# Fitting an antibody to a DUF5615 protein

The starting design is an antibody Fv modelled against a bacterial DUF5615 domain-containing protein. All structures and binding effects described here come from prediction rather than measurement.

Target: MKILLDECTPHILKQRLPGFQITTVQELGWTGIKNGELLARAEKQFDVFITTDKNLRYQQNLSGRKLAIIELPTNEVPIVASLAPAIQDALATINAGDFVEIPLP

Starting design: VH: EVQLVQSGAEVKKPGASVKVSCKASGYSFTFPLIHWVRQAPGQGLEWIGGIILLSGRAFYRRKFQGRVTMTADTSTSTVYMELSSLRSEDTAVYYCARGTPFRPRRGDYWGQGTLVTVSS VL: DVQVTQSPSSLSASVGDRVTITCRSSQSLSSPFGVNQLSWYLHKPGKAPQLLIYEASDRASGVPDRFSGSGSGTDFTLTISSLQPEDFATYYCQQHRRLPLTFGQGTKVEIK

Here is the predicted structure of the unmutated complex.
């Protein structure tokens, strides 16, 4: 399972999700790419995209995509760090083409 | 090479408990979910529940809730399924399996099965 | 719970025959993005189940081209284009859209 973190998704998840293969948009030099192009690139190389962008689902045509999306409720680092167990559970059960919303604690 | 190796066959009396182990070898602790599936004689496949090896969190089919407990030992990469208050209809082959993940890292791994016989 | 029902329950066929098995779900198995979350398994006595097809139409690694899956939403089909001696087994569809995971009742493919 290859995971991509969106630009605003806290990188603390790389430390809090040990054993997962996690890459950031920054590491790929994909910062500032528009969401449509970002998702098109992500689908070619990754299985799961983790984002804090609550509008992504409504702004993009996700029909037919196998890329799964996890939507975080916030980009606040301490809160996202506390959500690591819930994110791990989501990753354990997620399927291709899923959309999963992680609730606030 | 990933392998799931289960404990050996068991013969139990009604009302007893059985604990089946499933050891993962050749693989890291990043199993997303280990499923337990059984097949009774002349019946189809039945999902019992699953457990996340790394966190120890378990999910049970409602039919088995109260009688099944799944646990994990990350130090040995082993999961356990314990079924209590055994009945004759619990006679089955019990499988552990890794679920179907995303296509690029797809591995469909099943244990060899454990026959549990419940007889008076 | 999501129920999946197979048809037929059994069939007799000869080596070289084209075999078609259907699976119907009580609810749509389409993910929010339209990925159909249905798998097909082969099971022989004394062996563990073997995954053939995942996401309705994708062949598992090492599965021969004669196996194909199709369908969407609630109606799915497994096709074996030319039955081989090793294909006599029981076939199960399995949904993984929602917990609990559920299997069809099975289709036994027997030699004619």

Numbering is sequential along each chain, and binder residues are marked VH or VL.

VH F102, in CDR-H3, nestles among target M1, D47, V48, A68 and I94 to A96, while CDR-H2 lies against the target helix bearing D89 and A92. CDR-L1 follows the target from N95 to F99, and VL E55 and D58, in CDR-L2, form salt bridges with target K66.

## The target helix and the loop beyond it

Would you expect VH L33F, I52R and R57Q with VL R97Y to destabilise the complex?

Prediction: Yes, it is likely to be greatly destabilised. Originally, VH L33 grazes target A92 and T93, VH I52 rests on target D89 and A92, and VH R57 and VL R97 form salt bridges with target D89 and D98, respectively. Removing both charges while enlarging the helix-facing side chains may be too disruptive, but no reliable pose emerges to show this. The starting design remains the incumbent, the best so far and the base for each new design.

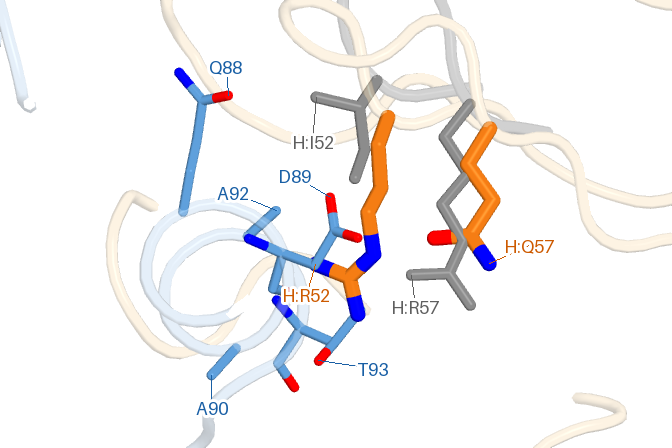
VH I52R and R57Q are overlaid on the earlier pose, with old side chains gray, new ones orange, and target residues, including D89 and A92, blue. Here and below, any dashes link polar atoms that lie close in one sampled model; only those that persist from model to model count as bonds in the text.

Does binding survive VH I52P with VL V35S, Q37N and R97L intact?

Prediction: No, it weakens sharply, and the binder cannot be placed with confidence. In the incumbent, VL V35 lies against target A96 and G97, and VL Q37 hydrogen-bonds to target D98 and the backbone of A96. Smaller side chains might not reach, although the altered helix contact and the removal of a salt-bridging arginine could also be responsible.

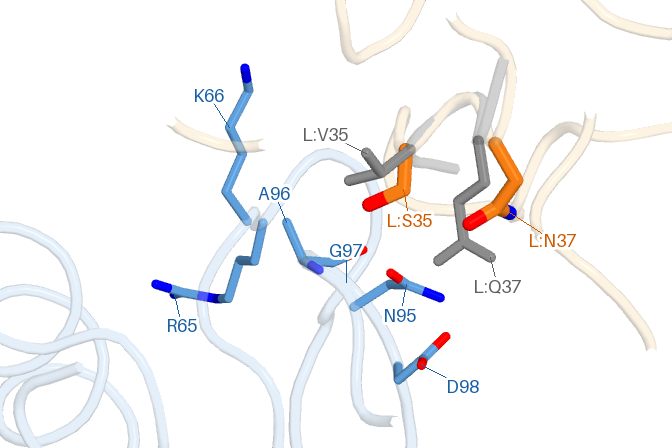
VL V35S and Q37N are overlaid on the earlier pose near target N95 to D98.

Does VH L33K tend to improve or spoil binding?

Prediction: It tends to spoil it badly. The leucine only brushes target A92 and T93, yet lysine leaves no dependable pose. A charge may be costly here if the helix shields it from water.

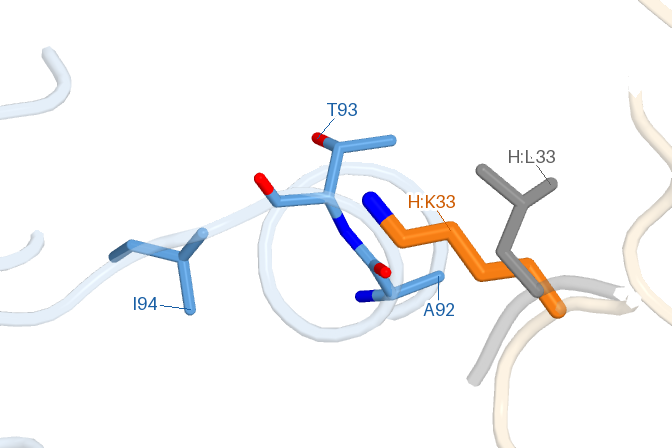
VH L33K is overlaid on the earlier pose beside target A92, T93 and I94.

Is this binder improved by VL V35S alone?

Prediction: It appears not; binding worsens greatly, with no settled pose. Valine offers a branched, nonpolar surface to target A96 and G97, which small, polar serine probably cannot replace. This substitution alone could account for the earlier loss that included it, though its companions there may also have hurt.

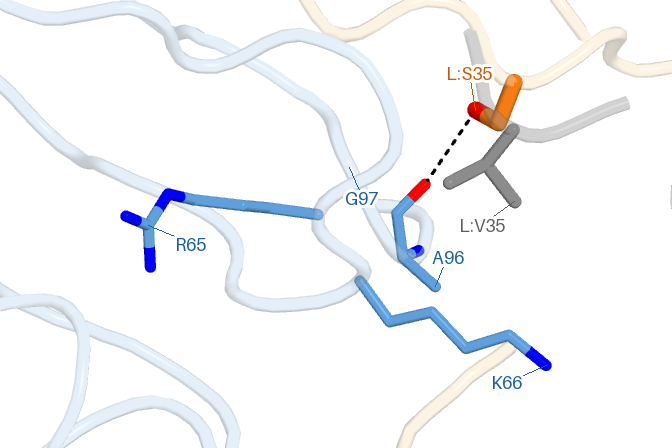
VL V35S is shown with target K66, A96 and G97.

Were the binder to carry VH R57K with VL P32E, F33Y and V35I, how would it fare?

Prediction: Likely worse than the incumbent. VH K57 loses the salt bridge to target D89, and VL E32 trades proline's contact with target F99 for a potentially repulsive position near target D98. VL Y33 keeps phenylalanine's contacts with target L62 and F99 but loses I69 and G97, while VL I35 shifts toward target G64 to K66. Any of these could contribute.

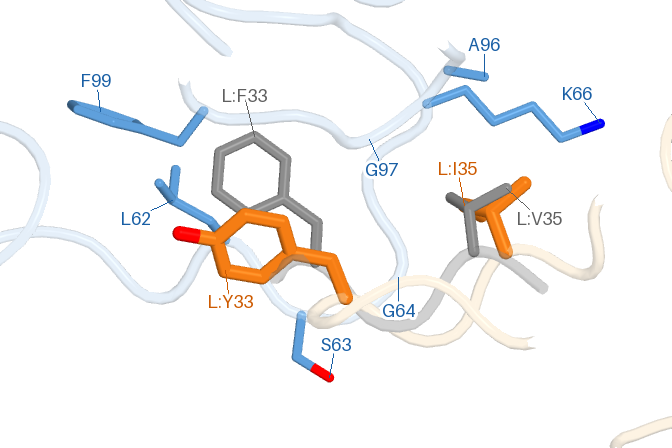
VL F33Y and V35I are shown with target L62, G64, K66, A96 and F99.

Would you expect VH I52F to destabilise the complex?

Prediction: Yes, probably severely. Isoleucine fits against target D89 and A92, whereas phenylalanine yields no trustworthy pose. Together with the losses in the designs carrying arginine or proline here, this suggests that shape matters as well as hydrophobicity.

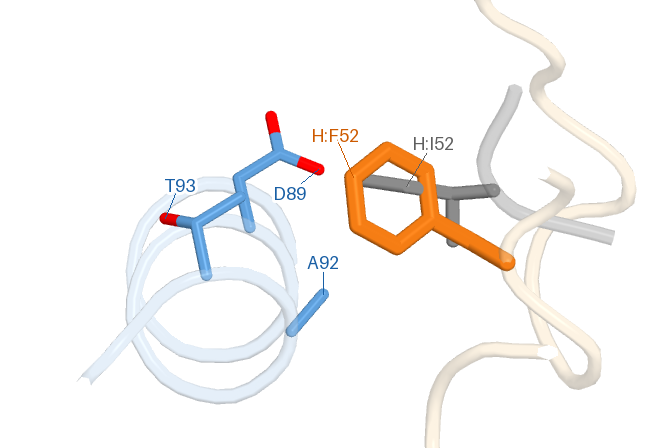
VH I52F is shown with target D89, A92 and T93.

## CDR-L1 and CDR-H3

Does binding survive VL P32Q intact?

Prediction: Yes, about unchanged. Proline's packing against target F99 gives way to a hydrogen bond with that residue's backbone, plausibly an even trade. VH R103 also gains a salt bridge to target D47 and hydrogen bonds to the backbone of target E43 and F46, without evident benefit. The incumbent keeps its proline.

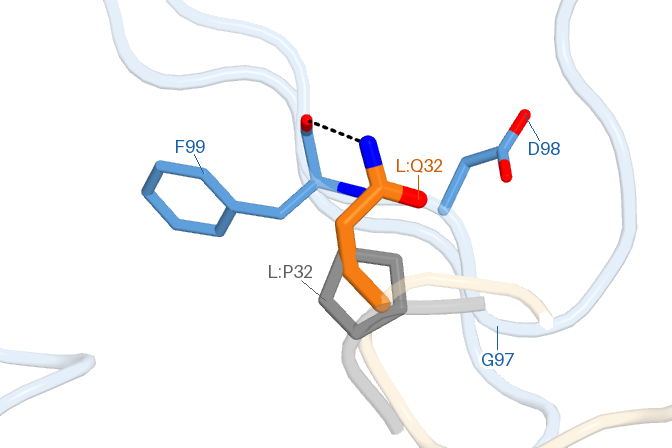
VL P32Q is shown with target G97, D98 and F99.

Do VH T30H, P104A and R105Y with VL D58N tend to improve or spoil binding?

Prediction: They tend to spoil it. The salt bridges from VH R105 to target D47 and from VL D58 to target K66 disappear. So do VH T30's contact with target G19 and VL H96's backbone hydrogen bond to target N95. VH A104 now touches target T93 and bonds through its backbone to target N95, apparently too little compensation.

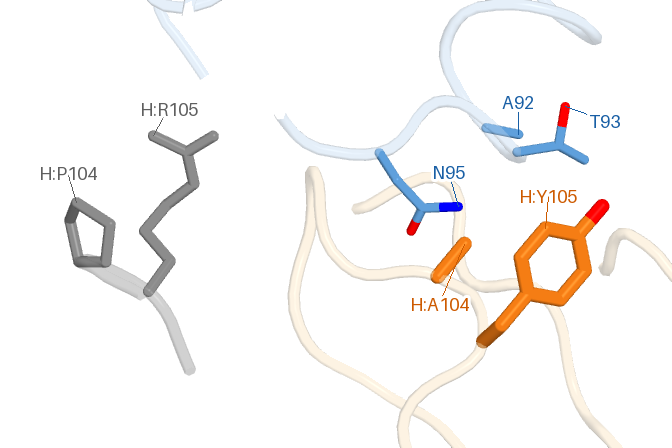
VH P104A and R105Y are shown near target T93 and N95, with the old binder overlaid on the new pose.

Is this binder improved by VL S31Y?

Prediction: It appears not; binding worsens drastically. Serine hydrogen-bonds to the backbone of target G97, and with tyrosine no convincing pose is found. The loop probably runs too close to the target to admit a large ring.

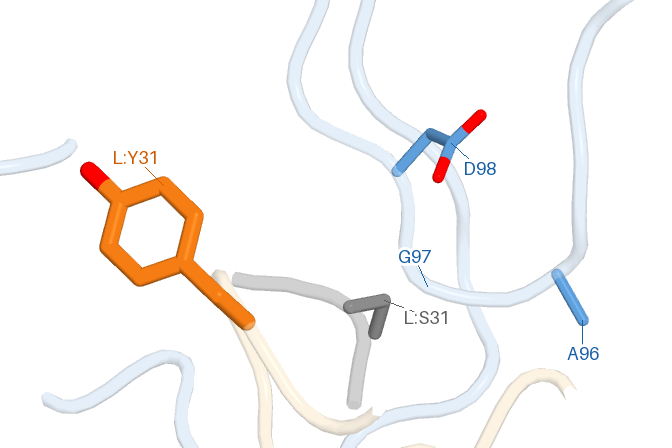
VL S31Y is shown with target A96, G97 and D98.

Were the binder to carry VH F102V with VL F33E, Q37L and E55K, how would it fare?

Prediction: Likely far worse than the incumbent, with its placement uncertain. It gives up both extensively packed phenylalanines and the glutamine that bonds to target A96 and D98, and it turns a partner of target K66 positive. Each is a plausible cause, and none is isolated.

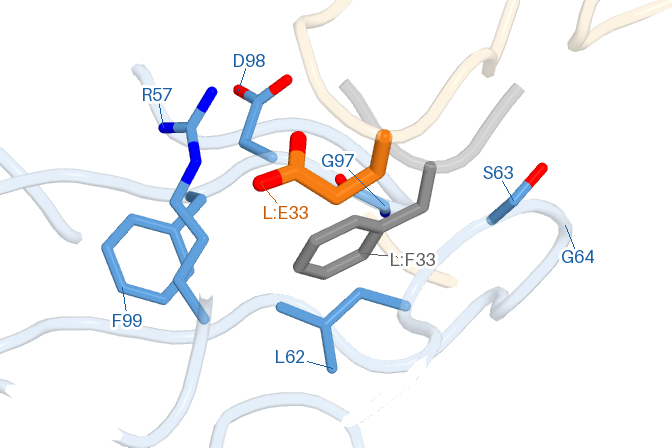
VL F33E is shown with target L62, G64, G97 and F99.

## CDR-L3 and its neighbours

Would you expect VL L99F to destabilise the complex?

Prediction: No, the complex is likely stabilised. Leucine makes no lasting contact, while phenylalanine rests against target T93. The larger ring seems to close a gap at the end of the helix. This design becomes the incumbent.

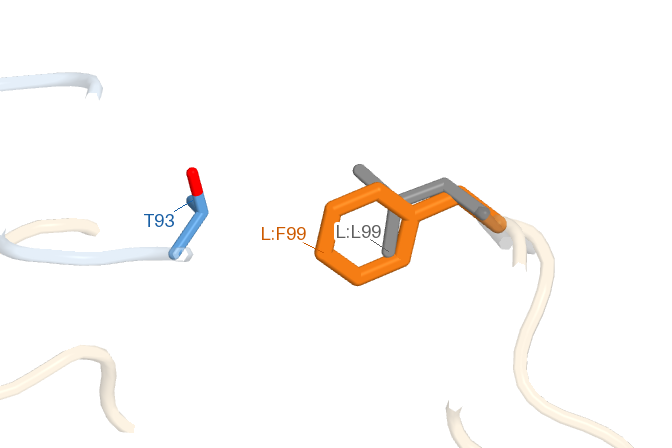
VL L99F is shown with target T93.

Does binding survive VL F33Y, Q37F, H96N and F99D intact?

Prediction: No, it weakens, and the pose shifts. VL Y33 hydrogen-bonds to the backbone of target A96 but leaves the nonpolar patch of target L62, I69 and F99. VL F37 still touches target N95 but lacks glutamine's bond to target A96, while VL N96 and D99 lose hold of target N95 and T93, respectively. The damage looks spread across the light chain.

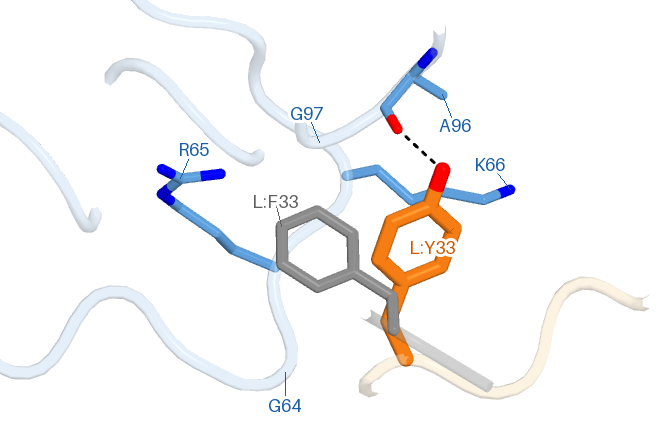
VL F33Y is shown near target G64, R65, A96 and G97, with the old binder overlaid on the new pose.

Do VH S55N, R57Y and F102K with VL D58E tend to improve or spoil binding?

Prediction: They tend to spoil it severely, leaving no clear pose. Lysine may be a poor substitute for the ring lying against target D47 and I94 to A96, and tyrosine cannot keep VH R57's salt bridge to target D89. The milder substitutions cannot be judged in this company.

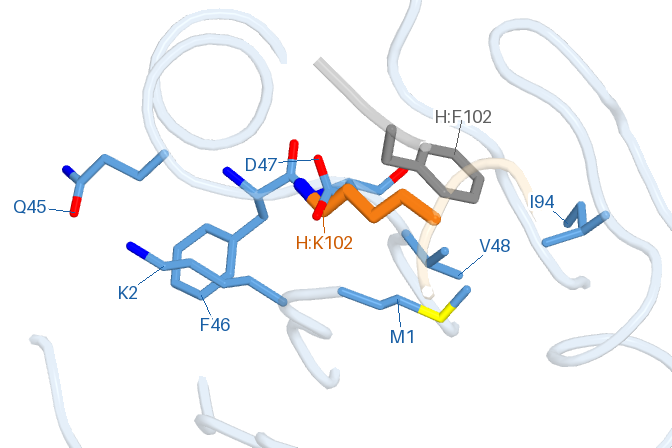
VH F102K is overlaid on the earlier pose near target M1, D47, V48 and I94.

## Around target K66

Is this binder improved by VH F31S with VL V35L, E55K and D58Q?

Prediction: It appears not; binding becomes much worse, and the pose is unresolved. Both acidic partners of target K66 are gone, one replaced by a like charge, which could well explain the loss. Leucine may also fit less well than VL V35 against target K66, A96 and G97. VH F31 has no persistent contact to lose.

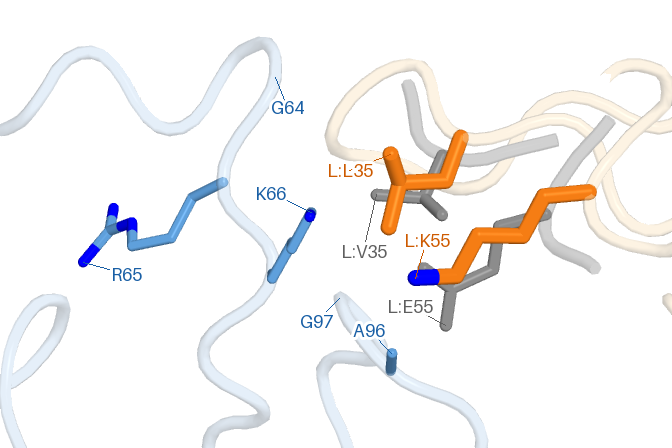
VL V35L and E55K are shown with target K66, A96 and G97.

Were the binder to carry only VL D58N, how would it fare?

Prediction: Likely worse than the incumbent. The salt bridge to target K66 dwindles to a glancing contact. Because asparagine is nearly the same size as aspartate, the negative charge is probably what counts.

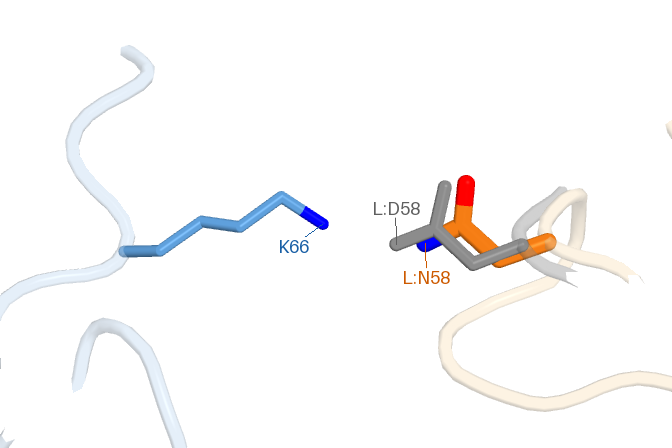
VL D58N is shown with target K66.

## Around target N95 and D47

Would you expect VH A58T, P101K and P104D with VL S31G to destabilise the complex?

Prediction: No, it is likely stabilised, and all four substitutions join the incumbent. VH K101 reaches target N95, which proline does not, while VH positions 58 and 104 remain without steady contacts. VL G31 gives up serine's bond to target G97, but VL P32 settles onto target G97 and D98, and VL Q37 gains a hydrogen bond to target N95. Adding glycine and removing prolines may let the loops adjust, though no single substitution can be credited.

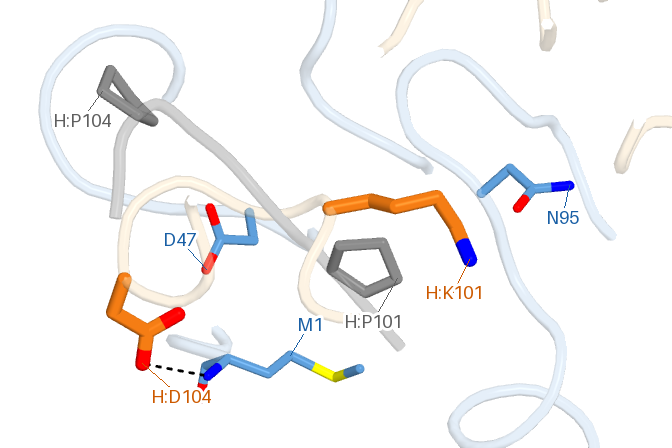
VH P101K and P104D are shown with target M1, D47 and N95.

Does binding survive VH S28T and F29S with VL S30A and H96Y intact?

Prediction: Yes, and it improves, so these are carried forward too. VL Y96 keeps the backbone hydrogen bond to target N95 and exchanges histidine's other bond to it for packing. The other three positions make no steady target contact before or after. The tyrosine is a tempting explanation, but indirect effects on loop shape remain possible.

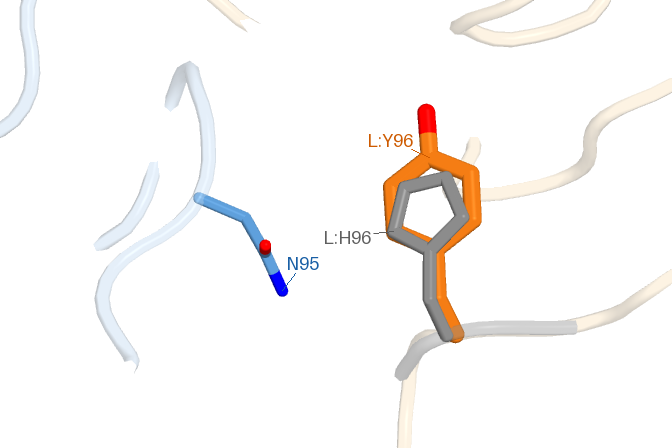
VL H96Y is shown with target N95.

Do VH P32D, F102L and R103N with VL F33Y tend to improve or spoil binding?

Prediction: They tend to spoil it greatly. In the incumbent, VH R103 hydrogen-bonds to the target backbone from E43 to F46 and forms a salt bridge with target D47; the shorter, neutral asparagine does neither. VH L102 only skims the site that phenylalanine fills, VH D32 loses proline's contact with target A92, and VL Y33 lets go of target L62 and R65. The CDR-H3 losses look largest, but are not tested alone.

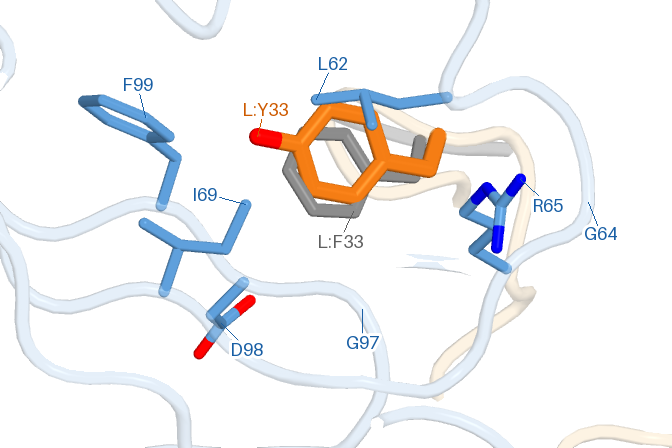
VL F33Y is shown with target L62, G64, I69, G97 and F99.

## What this target wants

The best design overall carries VH S28T, F29S, A58T, P101K and P104D with VL S30A, S31G, H96Y and L99F. It is predicted to bind far better than the start, with a confidently modelled interface.

Final design: VH: EVQLVQSGAEVKKPGASVKVSCKASGYTSTFPLIHWVRQAPGQGLEWIGGIILLSGRTFYRRKFQGRVTMTADTSTSTVYMELSSLRSEDTAVYYCARGTKFRDRRGDYWGQGTLVTVSS VL: DVQVTQSPSSLSASVGDRVTITCRSSQSLAGPFGVNQLSWYLHKPGKAPQLLIYEASDRASGVPDRFSGSGSGTDFTLTISSLQPEDFATYYCQQYRRFPLTFGQGTKVEIK

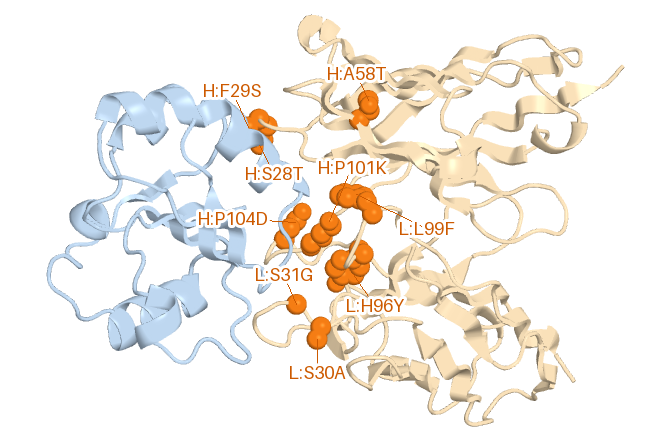
The final complex is shown with the target pale blue, the binder pale orange and side chains that differ from the start as orange spheres.

The predictions favor phenylalanine at VH 102, against target M1, V48 and I94, and at VL 33, against target L62, I69 and F99. Every design replacing either fares worse, even with tyrosine at VL 33, although always alongside other substitutions. Phenylalanine at VL 99, against target T93, is the one gain shown in isolation.

Around these rings, the predictions favor complementary polar groups: acids at VL 55 and 58 for target K66, arginine at VH 103 for target D47 and the nearby backbone, and glutamine at VL 37 for target N95 and D98. VL Y96 and VH K101 are supported only as parts of combinations.

Where the fit seems close, they favor isoleucine at VH 52, valine at VL 35 and a small residue at VL 31. They argue against large rings at VH 52 or VL 31, lysine at VH 33, serine at VL 35 and removing the negative charge that faces target K66.